# Designing a nanobody against Cas2 from Fusobacterium

The target is the CRISPR-associated endonuclease Cas2 from Fusobacterium, possibly a single domain of it.

Target sequence: MKYIISYDISNNIKRKEFSIFLISNNFIRIQKSIFLGEIKKEFLLEKTLIFNSFLNNKNDSLFICPLCCEDLYKSYFLGKTFDLDNFDSFKQFILF

Starting binder, a nanobody: QVQLVETGGGSVQAGDSLTLSCAASERISSILTMGWYRQVPGKEREPVAALVGDDDEINYADSVEGRFTISRDNAKNTMYLRMSSLKPEDTAVYYCAAMVGGRGSGFKRYWGQGTQVTVSS

The predicted pose of the binder on its target:
Amino acid sequence: MKYIISYDISNNIKRKEFSIFLISNNFIRIQKSIFLGEIKKEFLLEKTLIFNSFLNNKNDSLFICPLCCEDLYKSYFLGKTFDLDNFDSFKQFILF
Amino acid sequence: QVQLVETGGGSVQAGDSLTLSCAASERISSILTMGWYRQVPGKEREPVAALVGDDDEINYADSVEGRFTISRDNAKNTMYLRMSSLKPEDTAVYYCAAMVGGRGSGFKRYWGQGTQVTVSS
Repeated sequence: MKYIISYDISNNIKRKEFSIFLISNNFIRIQKSIFLGEIKKEFLLEKTLIFNSFLNNKNDSLFICPLCCEDLYKSYFLGKTFDLDNFDSFKQFILF
Repeated sequence: QVQLVETGGGSVQAGDSLTLSCAASERISSILTMGWYRQVPGKEREPVAALVGDDDEINYADSVEGRFTISRDNAKNTMYLRMSSLKPEDTAVYYCAAMVGGRGSGFKRYWGQGTQVTVSS
């Protein structure tokens, strides 16, 4: 299942470590602090304990949203595309 | 198992310099980050400096940028933290850490035992 992960992490080192951790788990960057990936729910639940280890519980937040293929196909991306070039289904919707 | 051992801590006066060393017992494959954390009693460990990714992108906490320098000697499996212009607020136990990860659930963080740095005014 596809997921969007969006984060607001105040510490610059933890924020960088989290982004590298997501990339190492085959998530791709779609905005500065927003990643898209496909993972089974069982593995996502296991990884949420690891995700929480990057957060300061008073100042940081993590938003994880499942995204079905239909809604993703209907989506639009404008401006900078980051790593979206690896998703052929989005190239036709990328605008200035 | 990978063991990390810190050396180089001690007591110094404000304005002095120290260099910390972290020796790894063996080469760590699949490294995501290596770095230094510090902990003041009653507070959580906080990151100080890190080498991130395959190209060792250097990152510093705002409180130490310009004063501390992180580096690595791959031939010796050793990471260094050169601390200059030390302040009393740099007093803490310093830990070296390695974060390794991989496919599936292979995430693991290794910690050293810690070395005390004390800076007197």

Every structure and every effect on binding described here was computed by a model that predicts complexes and judges their interfaces; nothing was measured. Residue numbers simply count along each chain as shown.

## Side chains spread across the three binding loops

Round 1 makes four mutations in the binder together: leucine 32 to threonine in the first loop, glutamate 57 to leucine and asparagine 59 to tyrosine in the second, and arginine 109 to valine in the third. The set is expected to reduce affinity, so the starting binder remains the current lead. The model finds no dependable placement for either version on the target, so no contact can be credited to the old side chains or the new ones. The set removes one negative and one positive charge, but the contacts don't explain the result, and the four effects can't be separated.

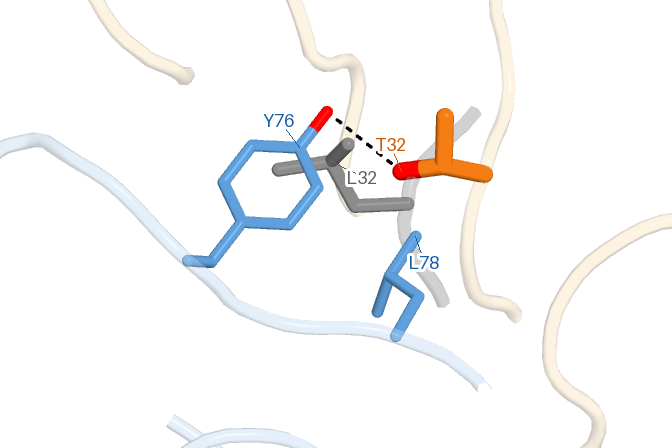
Leucine 32 to threonine, with the old side chain gray, the new one orange and the target's Tyr76 and Leu78 blue. Here and below, any dashes link polar atoms that lie close in one sampled model; the text follows the consensus of the predictions, so the two can differ.

## The third loop, from 102 to 109

Round 2 changes glycine 102 to serine, in the binder's third loop. Affinity is expected to fall, and the current lead stays as it was. Glycine has no side chain, while serine brings a small polar one. Neither version docks in a way the model trusts, so whether that added group meets the target at all is unknown, and the cause stays open.

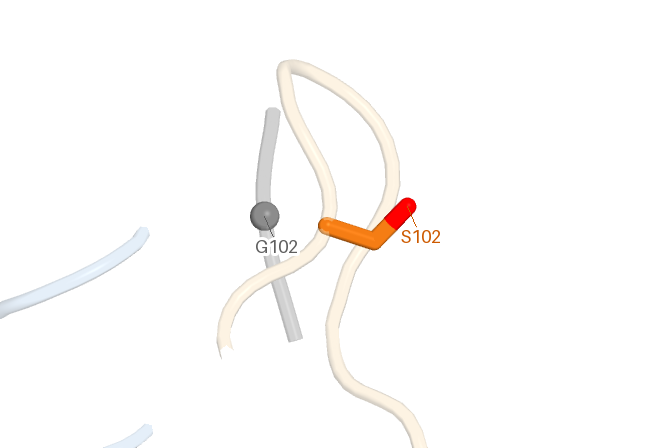
Glycine 102 to serine, with no target residue close enough to be drawn.

Round 3 combines valine 52 to isoleucine in the second loop with methionine 99 to leucine, phenylalanine 107 to tyrosine and arginine 109 to tyrosine in the third. Together they are expected to reduce affinity, and the lead is kept unchanged. Three of the four are modest changes: one nonpolar side chain for another at 52 and 99, and an added hydroxyl on the ring at 107. The fourth replaces a positive charge with an aromatic ring. With the binding position still uncertain before and after, none of them can be singled out.

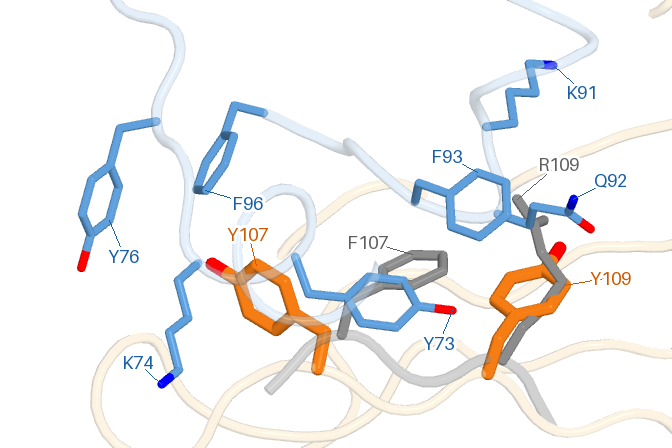
Phenylalanine 107 to tyrosine and arginine 109 to tyrosine, with the target's Tyr73, Lys74, Tyr76, Lys91, Gln92, Phe93 and Phe96.

Round 4 tests arginine 109 to tyrosine by itself. This too is expected to reduce affinity, and the starting binder is still the one to beat. On this background, then, the tyrosine carries a predicted cost of its own, without the other three changes of round 3. Tyrosine can still form hydrogen bonds but has lost arginine's positive charge. No reliable contact is available for either residue, so the reason can't be read from the structure.

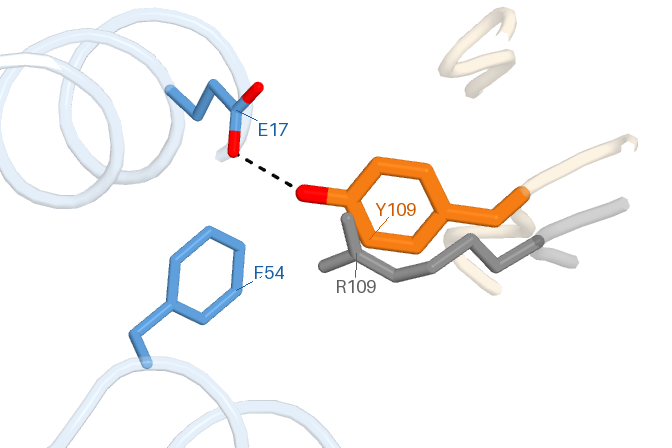
Arginine 109 to tyrosine, with the target's Glu17 and Phe54.

Round 5 returns to glycine 102, this time changing it to proline. The mutation is expected to reduce affinity, and the lead doesn't change. Glycine is the most flexible residue and proline the most rigid, so a stiffer loop may be part of the cost. That is only an inference, because the model doesn't settle on a binding position with either residue.

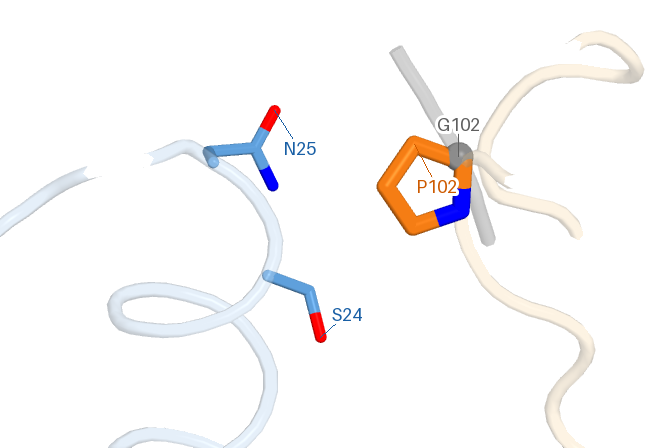
Glycine 102 to proline, with the target's Ser24 and Asn25.

Round 6 changes phenylalanine 107 to leucine. A loss of affinity is expected, and phenylalanine stays in the lead. Both side chains are nonpolar, but leucine is smaller and lacks the aromatic ring. The ring may be worth keeping here, though the uncertain placement means no target partner can be named for it at this stage.

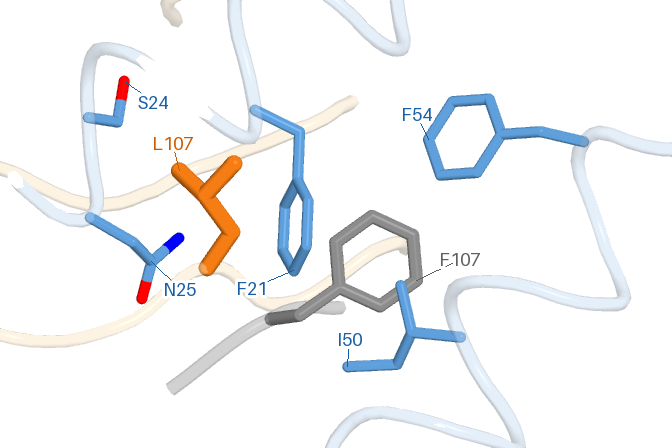
Phenylalanine 107 to leucine, with the target's Phe21, Ser24, Asn25, Ile50 and Phe54.

Round 7 puts arginine at position 102 in place of glycine. It is expected to reduce affinity, and the lead again holds. A long, positively charged side chain now stands where there was none. The model shows no trustworthy partner for that charge, nor any contact that would account for the loss.

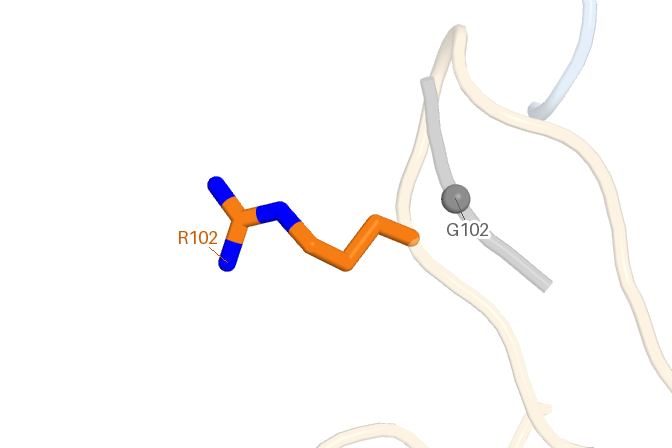
Glycine 102 to arginine, with no target residue close enough to be drawn.

Round 8 changes arginine 109 to proline. The expected effect is reduced affinity, so arginine remains. Proline, like the tyrosine of round 4, takes away the positive charge, and that may be part of the cost on this background. The contacts can't confirm it, since neither version has a dependable pose.

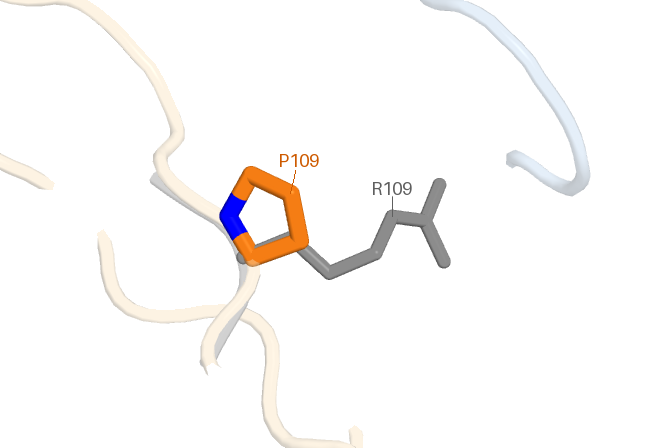
Arginine 109 to proline, with no target residue close enough to be drawn.

## The first loop, at 33 and 32

Round 9 changes threonine 33 to tyrosine, in the binder's first loop. It is expected to reduce affinity, and the lead is not replaced. Both residues carry a hydroxyl, but tyrosine is far larger. Its bulk may be unwelcome at this position, although the model gives no firm contact for either residue.

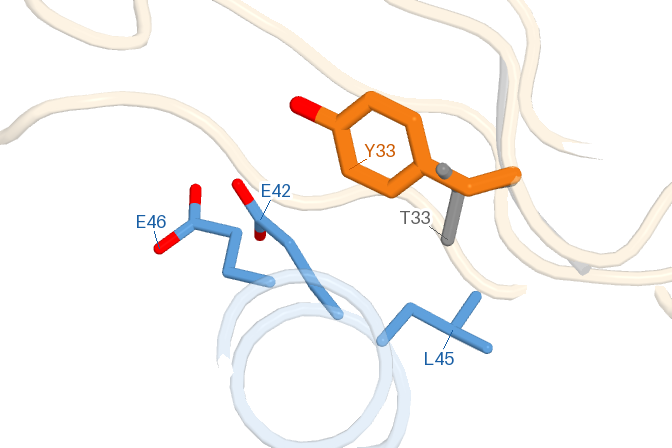
Threonine 33 to tyrosine, with the target's Glu42, Leu45 and Glu46.

Round 10 changes the neighboring leucine 32 to phenylalanine. This mutation is also expected to reduce affinity, and leucine is retained. One nonpolar side chain gives way to a larger, aromatic one. Leucine's size may suit the site better, but without a confident pose on either side that stays a guess.

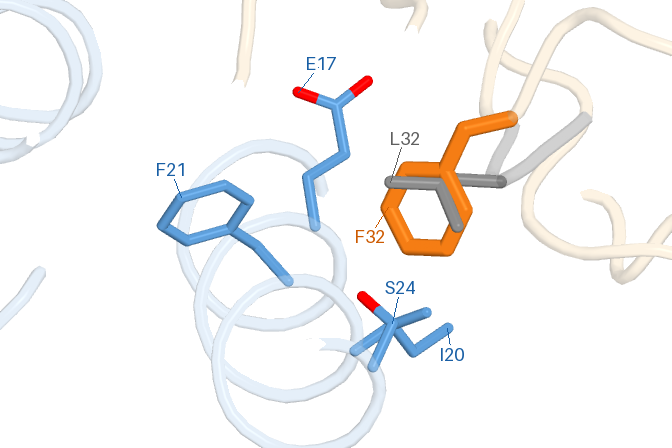
Leucine 32 to phenylalanine, with the target's Glu17, Ile20, Phe21 and Ser24.

## The third loop again, at 106, 102 and 99

Round 11 changes glycine 106 to aspartate. It is expected to enhance affinity, and the binder carrying Asp106 becomes the current lead. The model can now place the complex well enough for contacts to be read, which it could not do before. Yet Asp106 itself makes no lasting contact with the target. The negative charge therefore has no visible partner, and the contacts don't say why it helps.

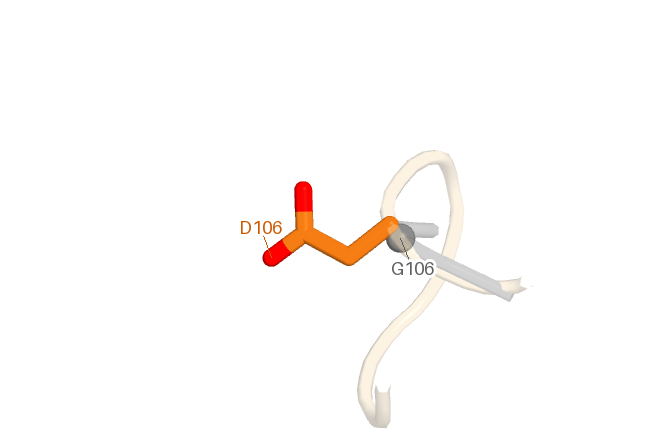
Glycine 106 to aspartate, with no target residue close enough to be drawn.

Round 12 changes glycine 102 to glutamine on this new lead. It is expected to reduce affinity greatly, so Gly102 and Asp106 both stay. In the lead, the backbone of the binder's Gly102 hydrogen-bonds to the target's Asn25. With glutamine, the dependable placement is lost, and that contact can no longer be relied on. A long polar side chain may simply fit poorly where the loop's backbone meets the target.

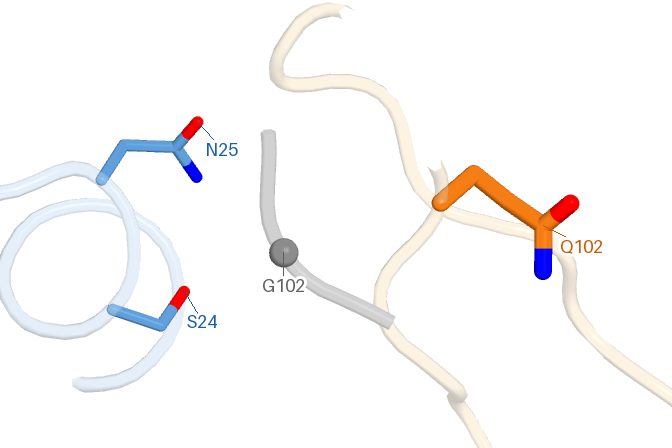
Glycine 102 to glutamine, with the target's Ser24 and Asn25.

Round 13 changes methionine 99 to isoleucine. Here too affinity is expected to drop sharply, and methionine is kept. In the lead, the binder's Met99 rests against the target's Glu17 and Phe54. After the mutation the model no longer holds a confident pose, so those contacts can't be counted on. Isoleucine is also nonpolar but shorter, and may fill the space less well.

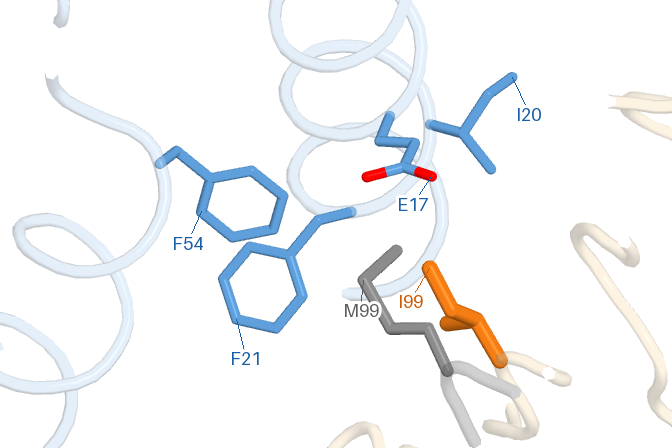
Methionine 99 to isoleucine, with the target's Glu17, Ile20, Phe21 and Phe54.

## Position 33 and the target's Glu17

Round 14 changes threonine 33 to serine. The mutation is expected to enhance affinity, and the current lead now carries both Ser33 and Asp106. Threonine 33 already lay against the target's Glu17. Serine keeps that contact and adds a hydrogen bond to the same residue. Elsewhere in the binder, Val52 now also lies against Glu17, and the backbone of Arg103 hydrogen-bonds to the backbone of the target's Ser24. A small side chain with a hydroxyl appears to suit this spot beside an acidic residue.

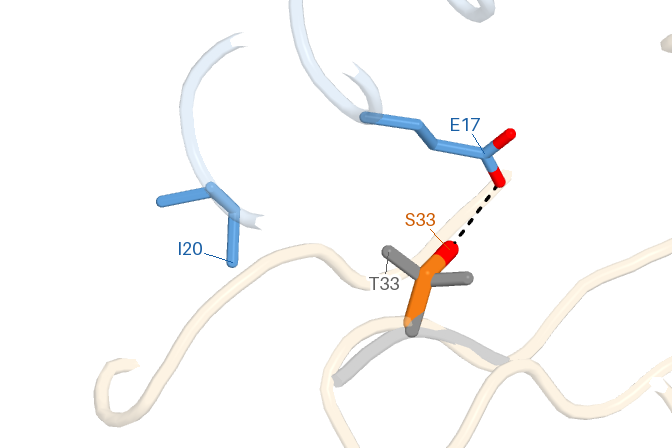
Threonine 33 to serine, with the target's Glu17 and Ile20.

## Position 102 beside the target's Ser24

Round 15 tries glycine 102 to glutamine once more, now on the lead with Ser33. It is expected to reduce affinity, plainly but less severely than in round 12, and the lead is unchanged. Gly102 only grazes the target's Ser24, and Gln102 finds no lasting contact at all. Around it the interface rearranges. The backbones of the binder's Gly104 and Ser105 gain hydrogen bonds to the target's Lys47, and Ser105 also settles against Asn25. In exchange, Leu32 leaves Ser24, Pro47 leaves Asn11, and the backbone bond between Arg103 and Ser24 is gone. The gains seem not to repay the losses.

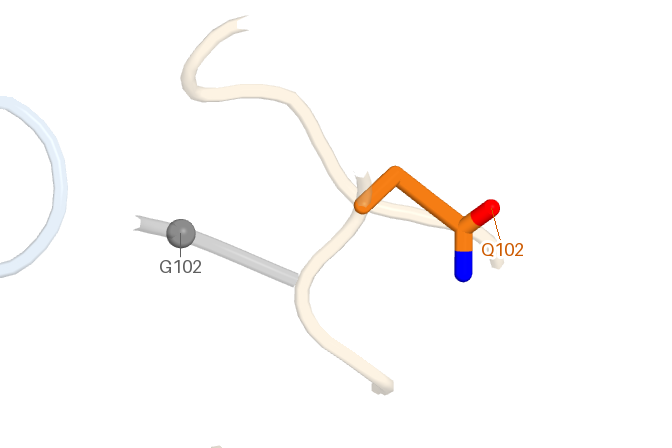
Glycine 102 to glutamine, with no target residue close enough to be drawn.

## The second and third loops together

Round 16 makes four mutations at once: asparagine 59 to isoleucine in the second loop, and glycine 102 to leucine, serine 105 to leucine and arginine 109 to tyrosine in the third. The set is expected to enhance affinity, and all four join Ser33 and Asp106 in the current lead.

The largest change in contacts is at 105. Serine there had no steady partner, whereas Leu105 reaches a largely nonpolar patch of the target formed by Phe21, Phe27, Ile39 and Phe51, with Asn25 and Lys47 beside it. Its backbone also hydrogen-bonds to Asn25. At 59, asparagine only brushed the target's Ile13 and Lys16, while isoleucine sits firmly against both and against Asn12. Leu102 does little, trading a slight touch on Ser24 for one on Asn25.

At 109, arginine's salt bridge with the target's Glu17 gives way to tyrosine's hydrogen bonds to Glu17 and Lys14. Nearby, the binder's Tyr37 shifts its hydrogen bond from Glu17 to Lys14 and now lies against that lysine. Leu32 moves from Ser24 to Phe21, and Pro47 loses Asn11. Added nonpolar contact is a likely contributor, but the four effects were not separated.

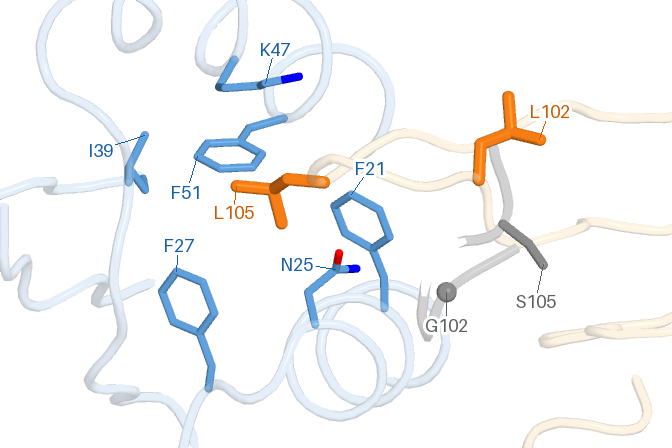
Serine 105 to leucine and glycine 102 to leucine, with the target's Phe21, Asn25, Phe27, Ile39, Lys47 and Phe51.

The best design overall is the one from round 16. Its predicted affinity is far better than that of the starting binder, and the model has moderate confidence in its interface.

Best binder: QVQLVETGGGSVQAGDSLTLSCAASERISSILSMGWYRQVPGKEREPVAALVGDDDEIIYADSVEGRFTISRDNAKNTMYLRMSSLKPEDTAVYYCAAMVGLRGLDFKYYWGQGTQVTVSS

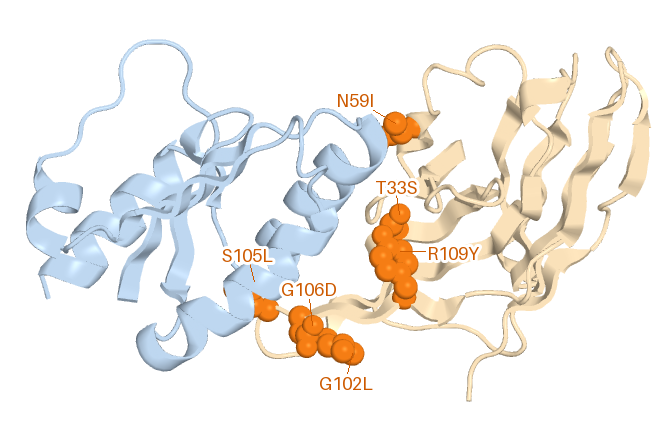
The whole complex, with the target pale blue, the binder pale orange and the side chains that differ from the start shown as orange spheres.

## What this target wants from a binder

The predictions favor a nonpolar third loop set against the target's aromatic and aliphatic side chains. In the best design, Met99 rests on Glu17, Phe21 and Phe54, while Phe107 meets Phe21, Ile50 and Phe54. Both are worth keeping. Isoleucine at 99 and leucine at 107 were each predicted to cost affinity, and leucine at 99 and tyrosine at 107 appeared only in a losing combination. Leucine at 105 has the broadest nonpolar contact and looks promising, though it was never tested alone.

Around the target's Glu17, Lys14 and Lys16, polar and charged partners matter more. A small hydroxyl side chain at 33 is favored: serine bonds to Glu17, while tyrosine was predicted to be worse on the starting binder. Glu57 forms a salt bridge with Lys16 in the best design, which is a reason to keep it, although its only replacement came within a losing set. Isoleucine at 59 adds nonpolar contact with Asn12, Ile13 and Lys16, again without a test of its own.

Position 109 depends on its surroundings. Tyrosine was predicted to hurt on the starting binder, yet it belongs to the winning set, where it bonds to Lys14 and Glu17. It should be judged again whenever its neighbors change.

Position 102 calls for restraint. Serine, proline, arginine and glutamine were all predicted to reduce affinity there, and leucine is accepted only alongside three other mutations, with little contact of its own. Leucine at 32 is also best left alone, since phenylalanine was predicted to be worse and threonine appeared only in a losing set. Aspartate at 106 is favored, and in the best design it lies against Ile50, but why it helped when first introduced remains unexplained.